Client: The target is a putative ATPase with chaperone activity from Bacillaceae.

Target sequence: MCAKVTSIGLKGMEGYRLNVEVKTFVGNDSIRIVGLPDAAVKESKERISAALRSLGYTINGQRIIINLSPSEQKKSGPMFDLPMAIGVLLSLKEMVISIPENYGFIGALSLDGAIVPVEGMLPAVLSAKKLGIKRLYMPYDEKQPILEIEGLEIIYTSSLREVIENLEGRGGALFTPKTDKIDSHQSNYIDFQQVIGHWDTKKAMEVAAAGNTMC

Starting binder: SRKEKIAELRERLEEKIEGFPEELRQLIRAFPDDPDDLYRAQAILAYAEFFYKREEEENHHMSPEVREAYEALIKGAEELIRLIREARAAQ

Co-folded model of the target and the binder:
Amino acid sequence: MCAKVTSIGLKGMEGYRLNVEVKTFVGNDSIRIVGLPDAAVKESKERISAALRSLGYTINGQRIIINLSPSEQKKSGPMFDLPMAIGVLLSLKEMVISIPENYGFIGALSLDGAIVPVEGMLPAVLSAKKLGIKRLYMPYDEKQPILEIEGLEIIYTSSLREVIENLEGRGGALFTPKTDKIDSHQSNYIDFQQVIGHWDTKKAMEVAAAGNTMC
Amino acid sequence: SRKEKIAELRERLEEKIEGFPEELRQLIRAFPDDPDDLYRAQAILAYAEFFYKREEEENHHMSPEVREAYEALIKGAEELIRLIREARAAQ
Repeated sequence: MCAKVTSIGLKGMEGYRLNVEVKTFVGNDSIRIVGLPDAAVKESKERISAALRSLGYTINGQRIIINLSPSEQKKSGPMFDLPMAIGVLLSLKEMVISIPENYGFIGALSLDGAIVPVEGMLPAVLSAKKLGIKRLYMPYDEKQPILEIEGLEIIYTSSLREVIENLEGRGGALFTPKTDKIDSHQSNYIDFQQVIGHWDTKKAMEVAAAGNTMC
Repeated sequence: SRKEKIAELRERLEEKIEGFPEELRQLIRAFPDDPDDLYRAQAILAYAEFFYKREEEENHHMSPEVREAYEALIKGAEELIRLIREARAAQ
């Protein structure tokens, strides 16, 4: 009963590949996190246990060990809740699927299984390509733009249940905020923004000269 | 050239960086010397457009300096993306 899930850790503004390895044994109800977790990372076990229980999963009669590698790298912050929870579900065989190694997961969990934004989402996204990640599950945050990055599929999500359903092929966990774009024959705020974008397009056609003269 | 466009962006960003939201400042400060970093160019464009729109909606009288800074950044990022895509298509 061993599972591996990929995440992205941060050292300053630089992302590193973090591997979440989860192994389960028959034993007392427990989750232990090893691999140099800081206090915030150690607290993830409480959020993971509560979130899993809220979704109807139990760890009763299980001794769960979560190893965060590389083992010599200190791990900080709450962005590993999501990959740890996925790893636990795989290790318990509550999810019977193979997750490609180029899938990555970042996000914090609330006690009811919601996925919430944390600091460092942007540096993680920017690191994903060099870390070999092609699909990244991460929190939706209305205070940030939806990123469309060539070569990286970002799955914005708001709950652990959505991620589970997406991974099992039962539905999309994709969360895209509604846009108020309206056809160009109607006057509205979006039309005024399109005028600005149209101005930008005109400037782009003059790019060599305009770029040098903008100051 | 892509190297010249990156250098131009860095120069303008150095002058205006403290006026931008923290996320955009992070993108600007961490902008690598790699002229083919499409991820970062796309992120800069997305964040610049997002915060430009929000600033305009929330501050009806955006200063000319702030407006010019956003417009320069958006144009620079768009051009860099175009140059990167053209270089890749030629390969």

Consultant: All structures and binding effects here are computed predictions, not measurements.

Client: The first mutant is F50→L. The binder's F50, in helix 4, rests against target loop residues K143, Q144 and P145. Does it gain or lose affinity?

Consultant: It is predicted to lose a great deal, and the binder can no longer be placed reliably. Leucine probably cannot cover the loop as a broad aromatic ring does. The starting design remains the parent.

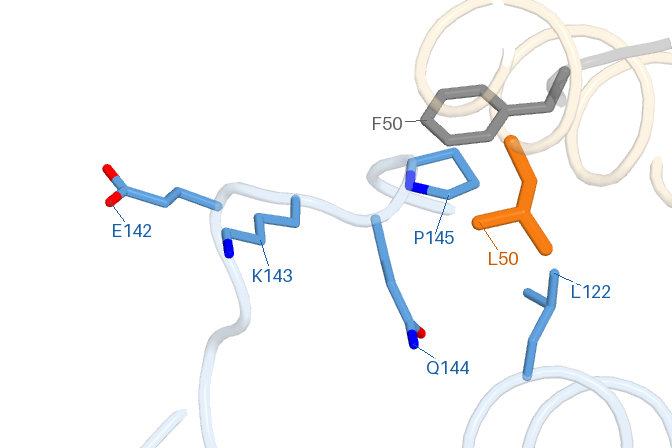
F50→L near target L122 and E142 to P145, with the old side chain gray, the new one orange and target residues blue. These views use one predicted model apiece and draw its polar contacts as dashes; only those that persist from model to model count as bonds in the text.

Client: Does E23→L + A43→M + F50→L push affinity up or down? Besides F50's loop contacts, E23 grazes target L122 and Q144, and A43 grazes L126 and L147.

Consultant: Far down in the prediction, again without a dependable binding position. F50→L alone could account for that, so we learn little about the other two.

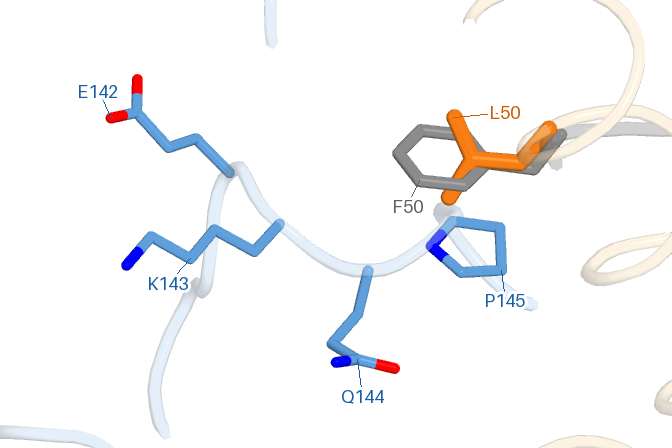
F50→L overlaid on the parent's pose, beside target E142 to P145.

Client: Is binding better or worse with L13→P + A43→I? L13 lies in a binder loop without lasting target contact, and A43, in helix 4, only brushes the target.

Consultant: Better, by the prediction, and this becomes the parent. The binder adopts a different pose, with I43 against target L126 and I149 and P13 still off the interface. Isoleucine plausibly fills a hydrophobic gap, though proline could contribute by stiffening its loop.

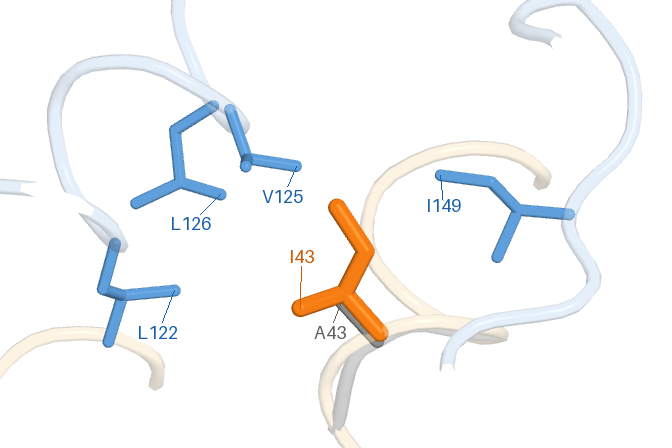
A43→I among target L122, V125, L126 and I149, with the old binder overlaid on the new pose.

Client: Does A69→N gain or lose affinity? A69, in binder helix 5, has no stable target contact.

Consultant: Neither, as modelled, so the parent stays. N69 is also off the interface. The binder moves and its E23 leaves target L122, at no evident cost.

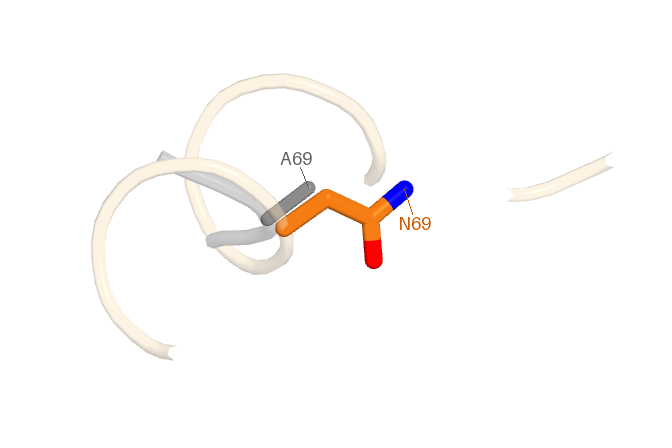
A69→N, with no target residue near enough to draw.

Client: Which way does A46→M push affinity? The binder's A46 just reaches target P145 and L147.

Consultant: Neither way, the prediction suggests, and it is not kept. M46 lies along target L147, E148 and I149, but the binder shifts and its E23 loses L122. Extra contact alone does not seem to be enough.

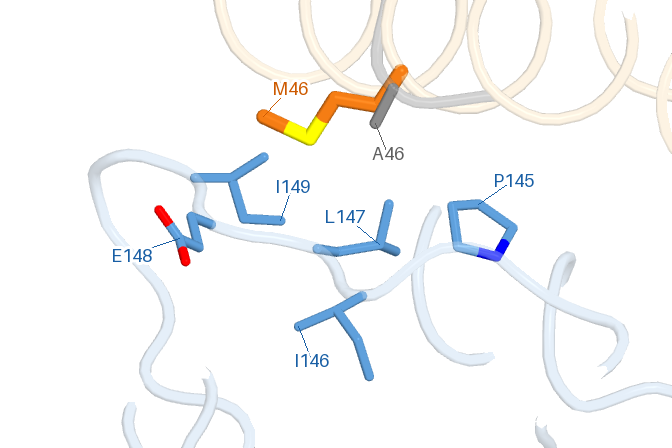
A46→M beside target P145 to I149.

Client: Is binding worse or better with A72→E + E86→A? Both sit in binder helix 5 without steady target contact.

Consultant: Most likely neither, in the model. The pose moves, but neither new residue engages the target, which may explain the indifference. The parent is unchanged.

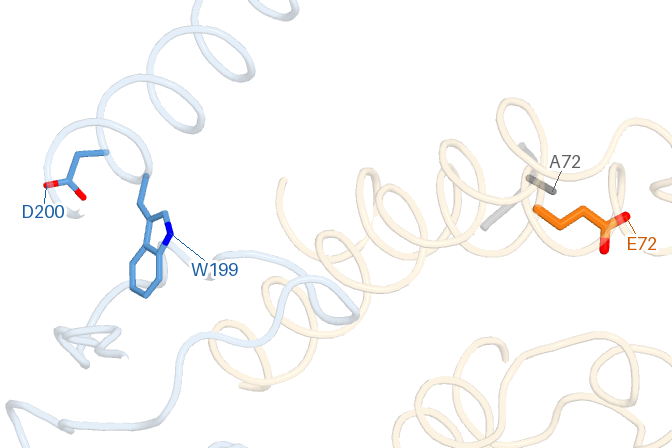
A72→E with target W199 and D200.

Client: Does Y39→F + A46→Q + A72→E gain or lose? The binder's Y39 touches target L126, K129 and I149 and hydrogen-bonds to the V125 backbone. A46 skims P145 and L147, and A72 makes no contact.

Consultant: It gains predicted affinity and becomes the parent. In an adjusted pose, F39 gives up the hydrogen bond but keeps the other contacts and adds target L152. Q46 meets L147 and hydrogen-bonds to the E148 backbone, while E72 stays clear. Phenylalanine may suit the greasy patch, and glutamine offers the loop a polar partner that methionine does not, but no single mutation can take the credit.

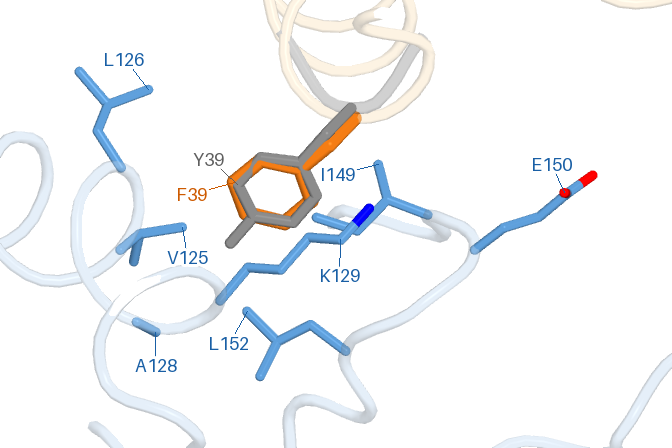
Y39→F among target V125, L126, A128, K129, I149, E150 and L152.

Client: Does Y47→L send affinity up or down? Y47, in binder helix 4, contacts target L122, P145 and L147 and hydrogen-bonds to Q144.

Consultant: Sharply down, as computed, so it is dropped. L47 retains only L122 and P145. The binder's L27 also loses L122, although F39 picks up V125. Tyrosine probably bridges the target's helix and loop with a reach and a hydroxyl that leucine lacks.

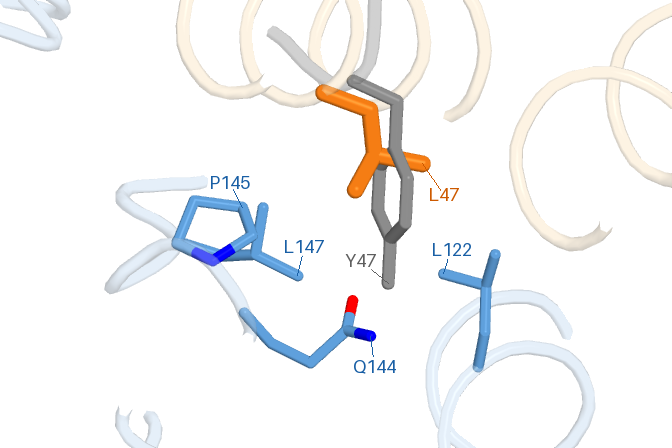
Y47→L with target L122, Q144, P145 and L147.

Client: Is binding better or worse with F39→Y + Y47→F + F50→L? F39 sits against target L126, K129, I149 and L152, Y47 bonds to Q144, and F50 covers K143 to P145.

Consultant: Much worse in the prediction, and the parent stands. Y39 regains the V125 backbone bond, F47 keeps its packing but cannot hydrogen-bond to Q144, and L50 loses K143. Given the first mutant, F50→L is a likely cause, and the cost of removing Y47's hydroxyl remains unresolved.

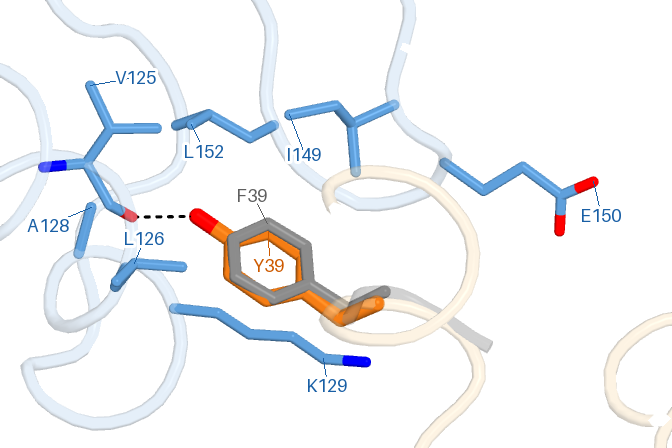
F39→Y among target V125, L126, A128, K129, I149, E150 and L152.

Client: Does G76→A gain or lose affinity? G76, in binder helix 5, has no lasting target contact.

Consultant: It is predicted to gain, giving us a new parent. The pose shifts, but A76 is also off the interface, so contacts don't explain this. Alanine favors helices more than glycine does and may steady the binder's fold.

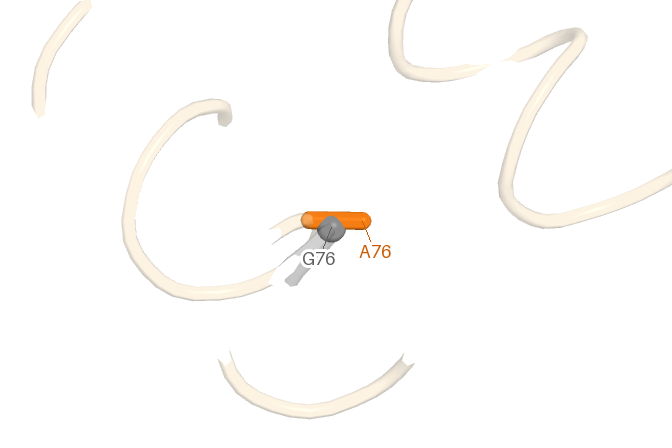
G76→A, with no target residue close enough to show.

Client: Up or down for I43→Y? The binder's I43 nestles against target L126 and I149.

Consultant: Predicted affinity falls steeply, so I43 stays. Y43 touches more of the target, adding L122, V125 and L147, but the binder is displaced and its Q26 loses target M13. The ring may be too bulky to let the rest of the interface settle.

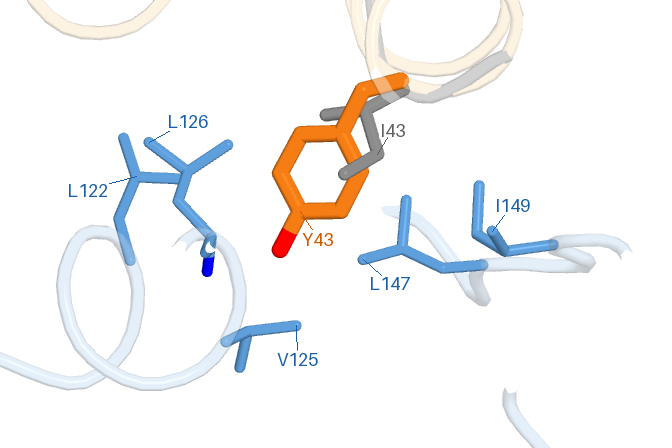
I43→Y among target L122, V125, L126, L147 and I149, with the old binder overlaid on the new pose.

Client: Is binding worse or better with I43→M + F50→L + R85→E? I43 and F50 have the contacts already described, and R85, in helix 5, forms a salt bridge with target E150.

Consultant: Far worse, as modelled, with no trustworthy placement, and it is discarded. Glutamate would be expected to repel E150, but with F50→L present, neither of the other mutations can be judged separately.

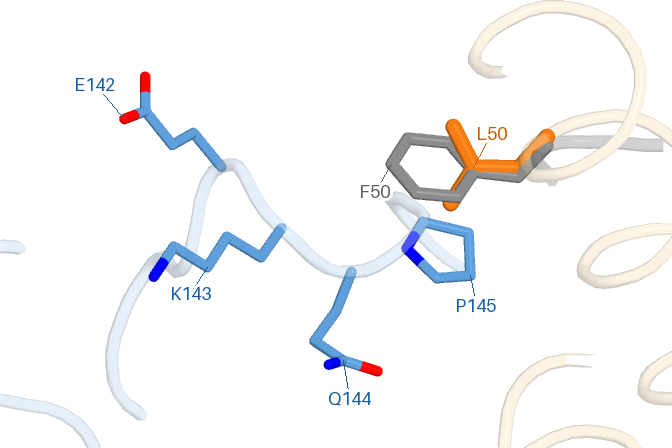
F50→L overlaid on the parent's pose, near target E142 to P145.

Client: Does L27→M + F50→I gain or lose? L27, in binder helix 3, leans on target L122 and L126, and F50 spans K143 to P145.

Consultant: It loses heavily in the prediction and is not kept. M27 only skims L122, I50 reaches just P145, and the binder's Q42 leaves target I149 as the pose moves. Both mutated sites lose packing, so either could be responsible.

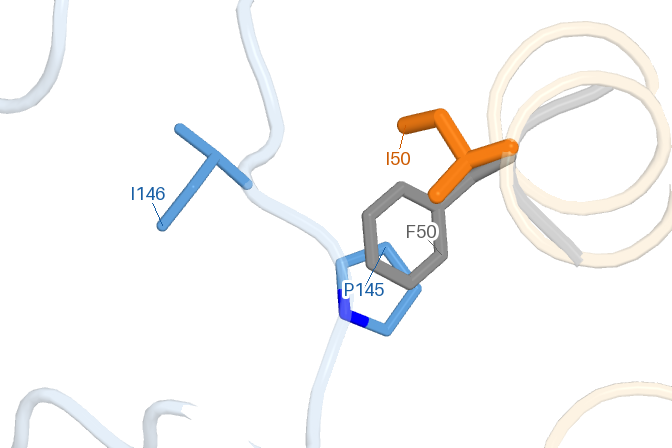
F50→I beside target P145 and I146, with the old binder overlaid on the new pose.

Client: Which way does I81→V move affinity? I81, in binder helix 5, makes no steady target contact.

Consultant: Neither direction, going by the model, and the parent stays. The pose shifts, but V81 remains off the interface, where one carbon fewer seems tolerable.

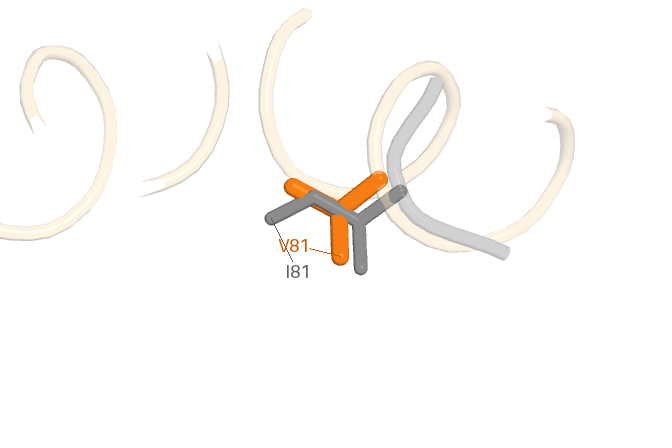
I81→V, with no target residue within drawing distance.

Client: Is binding better or worse with R40→K? R40, in binder helix 4, lies against target L126.

Consultant: Predicted binding is worse, so R40 stays. The binder shifts and K40 hardly reaches L126. Since the charge is preserved, arginine's length and flat tip probably matter for covering that leucine.

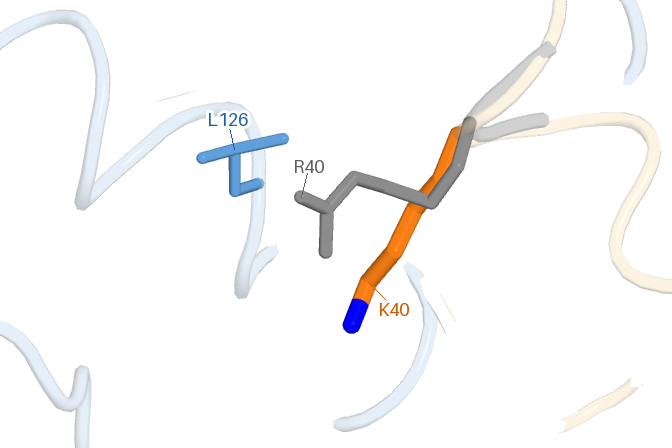
R40→K beside target L126.

Client: Does R40→L + A76→G gain or lose? R40 covers target L126, while A76 is off the interface.

Consultant: It loses predicted affinity and is dropped. In a shifted pose, L40 only grazes L126 and G76 makes no contact. Leucine may be too short, but this mutant also undoes the favorable G76→A, so the causes are mixed.

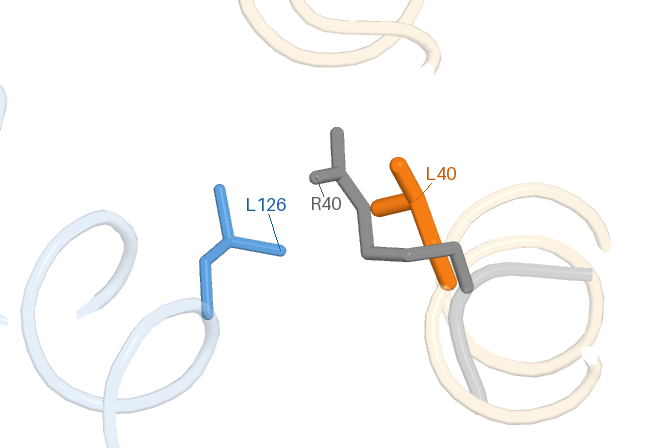
R40→L beside target L126.

Client: Does F50→Y push affinity up or down? F50 still rests on target K143, Q144 and P145.

Consultant: Neither, the prediction suggests, so the parent keeps F50. Y50 holds all three contacts and hydrogen-bonds to the target's E142 backbone, while the binder shifts and its Q42 gains packing against E150. The ring appears to be what counts, with the hydroxyl adding no clear benefit.

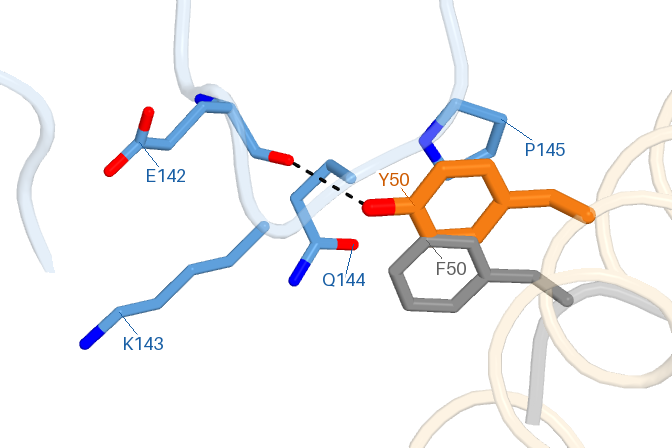
F50→Y with target E142 to P145.

Client: Is binding worse or better with F50→L alone in the current parent, replacing that same ring on the target loop?

Consultant: Much worse, as predicted here. The binder moves, and L50 touches Q144 and P145 but loses K143. The improvements elsewhere apparently cannot make up for the missing ring.

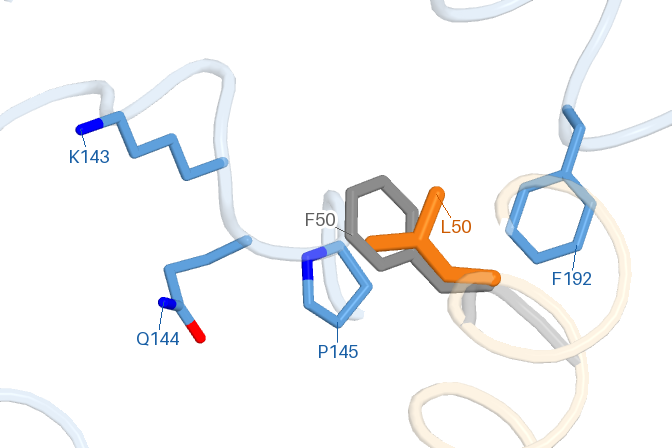
F50→L with target K143, Q144, P145 and F192, and the old binder overlaid on the new pose.

Client: Which design is best overall?

Consultant: The current parent, which carries L13→P + Y39→F + A43→I + A46→Q + A72→E + G76→A. It is predicted to bind far better than the start, with a confidently modelled interface.

Final binder: SRKEKIAELRERPEEKIEGFPEELRQLIRAFPDDPDDLFRAQIILQYAEFFYKREEEENHHMSPEVREAYEELIKAAEELIRLIREARAAQ

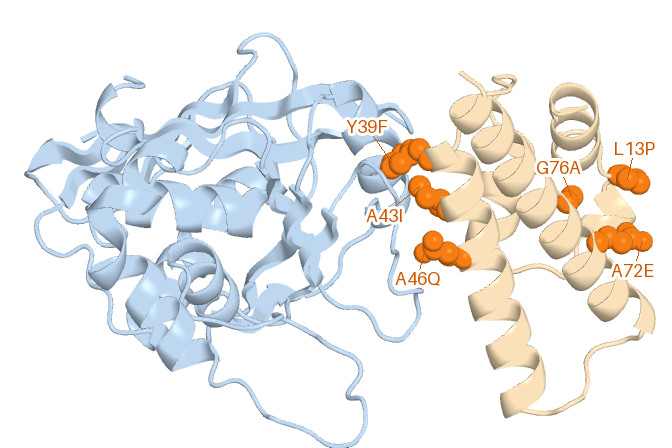
The final complex, with the target pale blue, the binder pale orange and side chains that differ from the start as orange spheres.

Client: What does this target want from a binder?

Consultant: The predictions favor a helix laid across the target's helical L122, L126 and K129 and its loop from E142 to L152. The clearest preferences are an aromatic ring at binder position 50, phenylalanine or tyrosine, over K143 to P145; tyrosine at 47, bridging L122 and the loop while bonding to Q144; and arginine at 40 over L126.

They also favor a medium-sized hydrophobic residue at 43, such as isoleucine, with phenylalanine at 39 and glutamine at 46, though these arrived in combinations. Binder L27 adds hydrophobic contact, Q42 and Q46 bond to the loop's backbone, and R85 pairs with target E150, but their individual worth is untested. Away from the interface, alanine is preferred to glycine at 76.

The predictions argue against aliphatic replacements for the rings at 47 and 50, shorter side chains at 40, and a bulky ring at 43, even though it touches more of the target.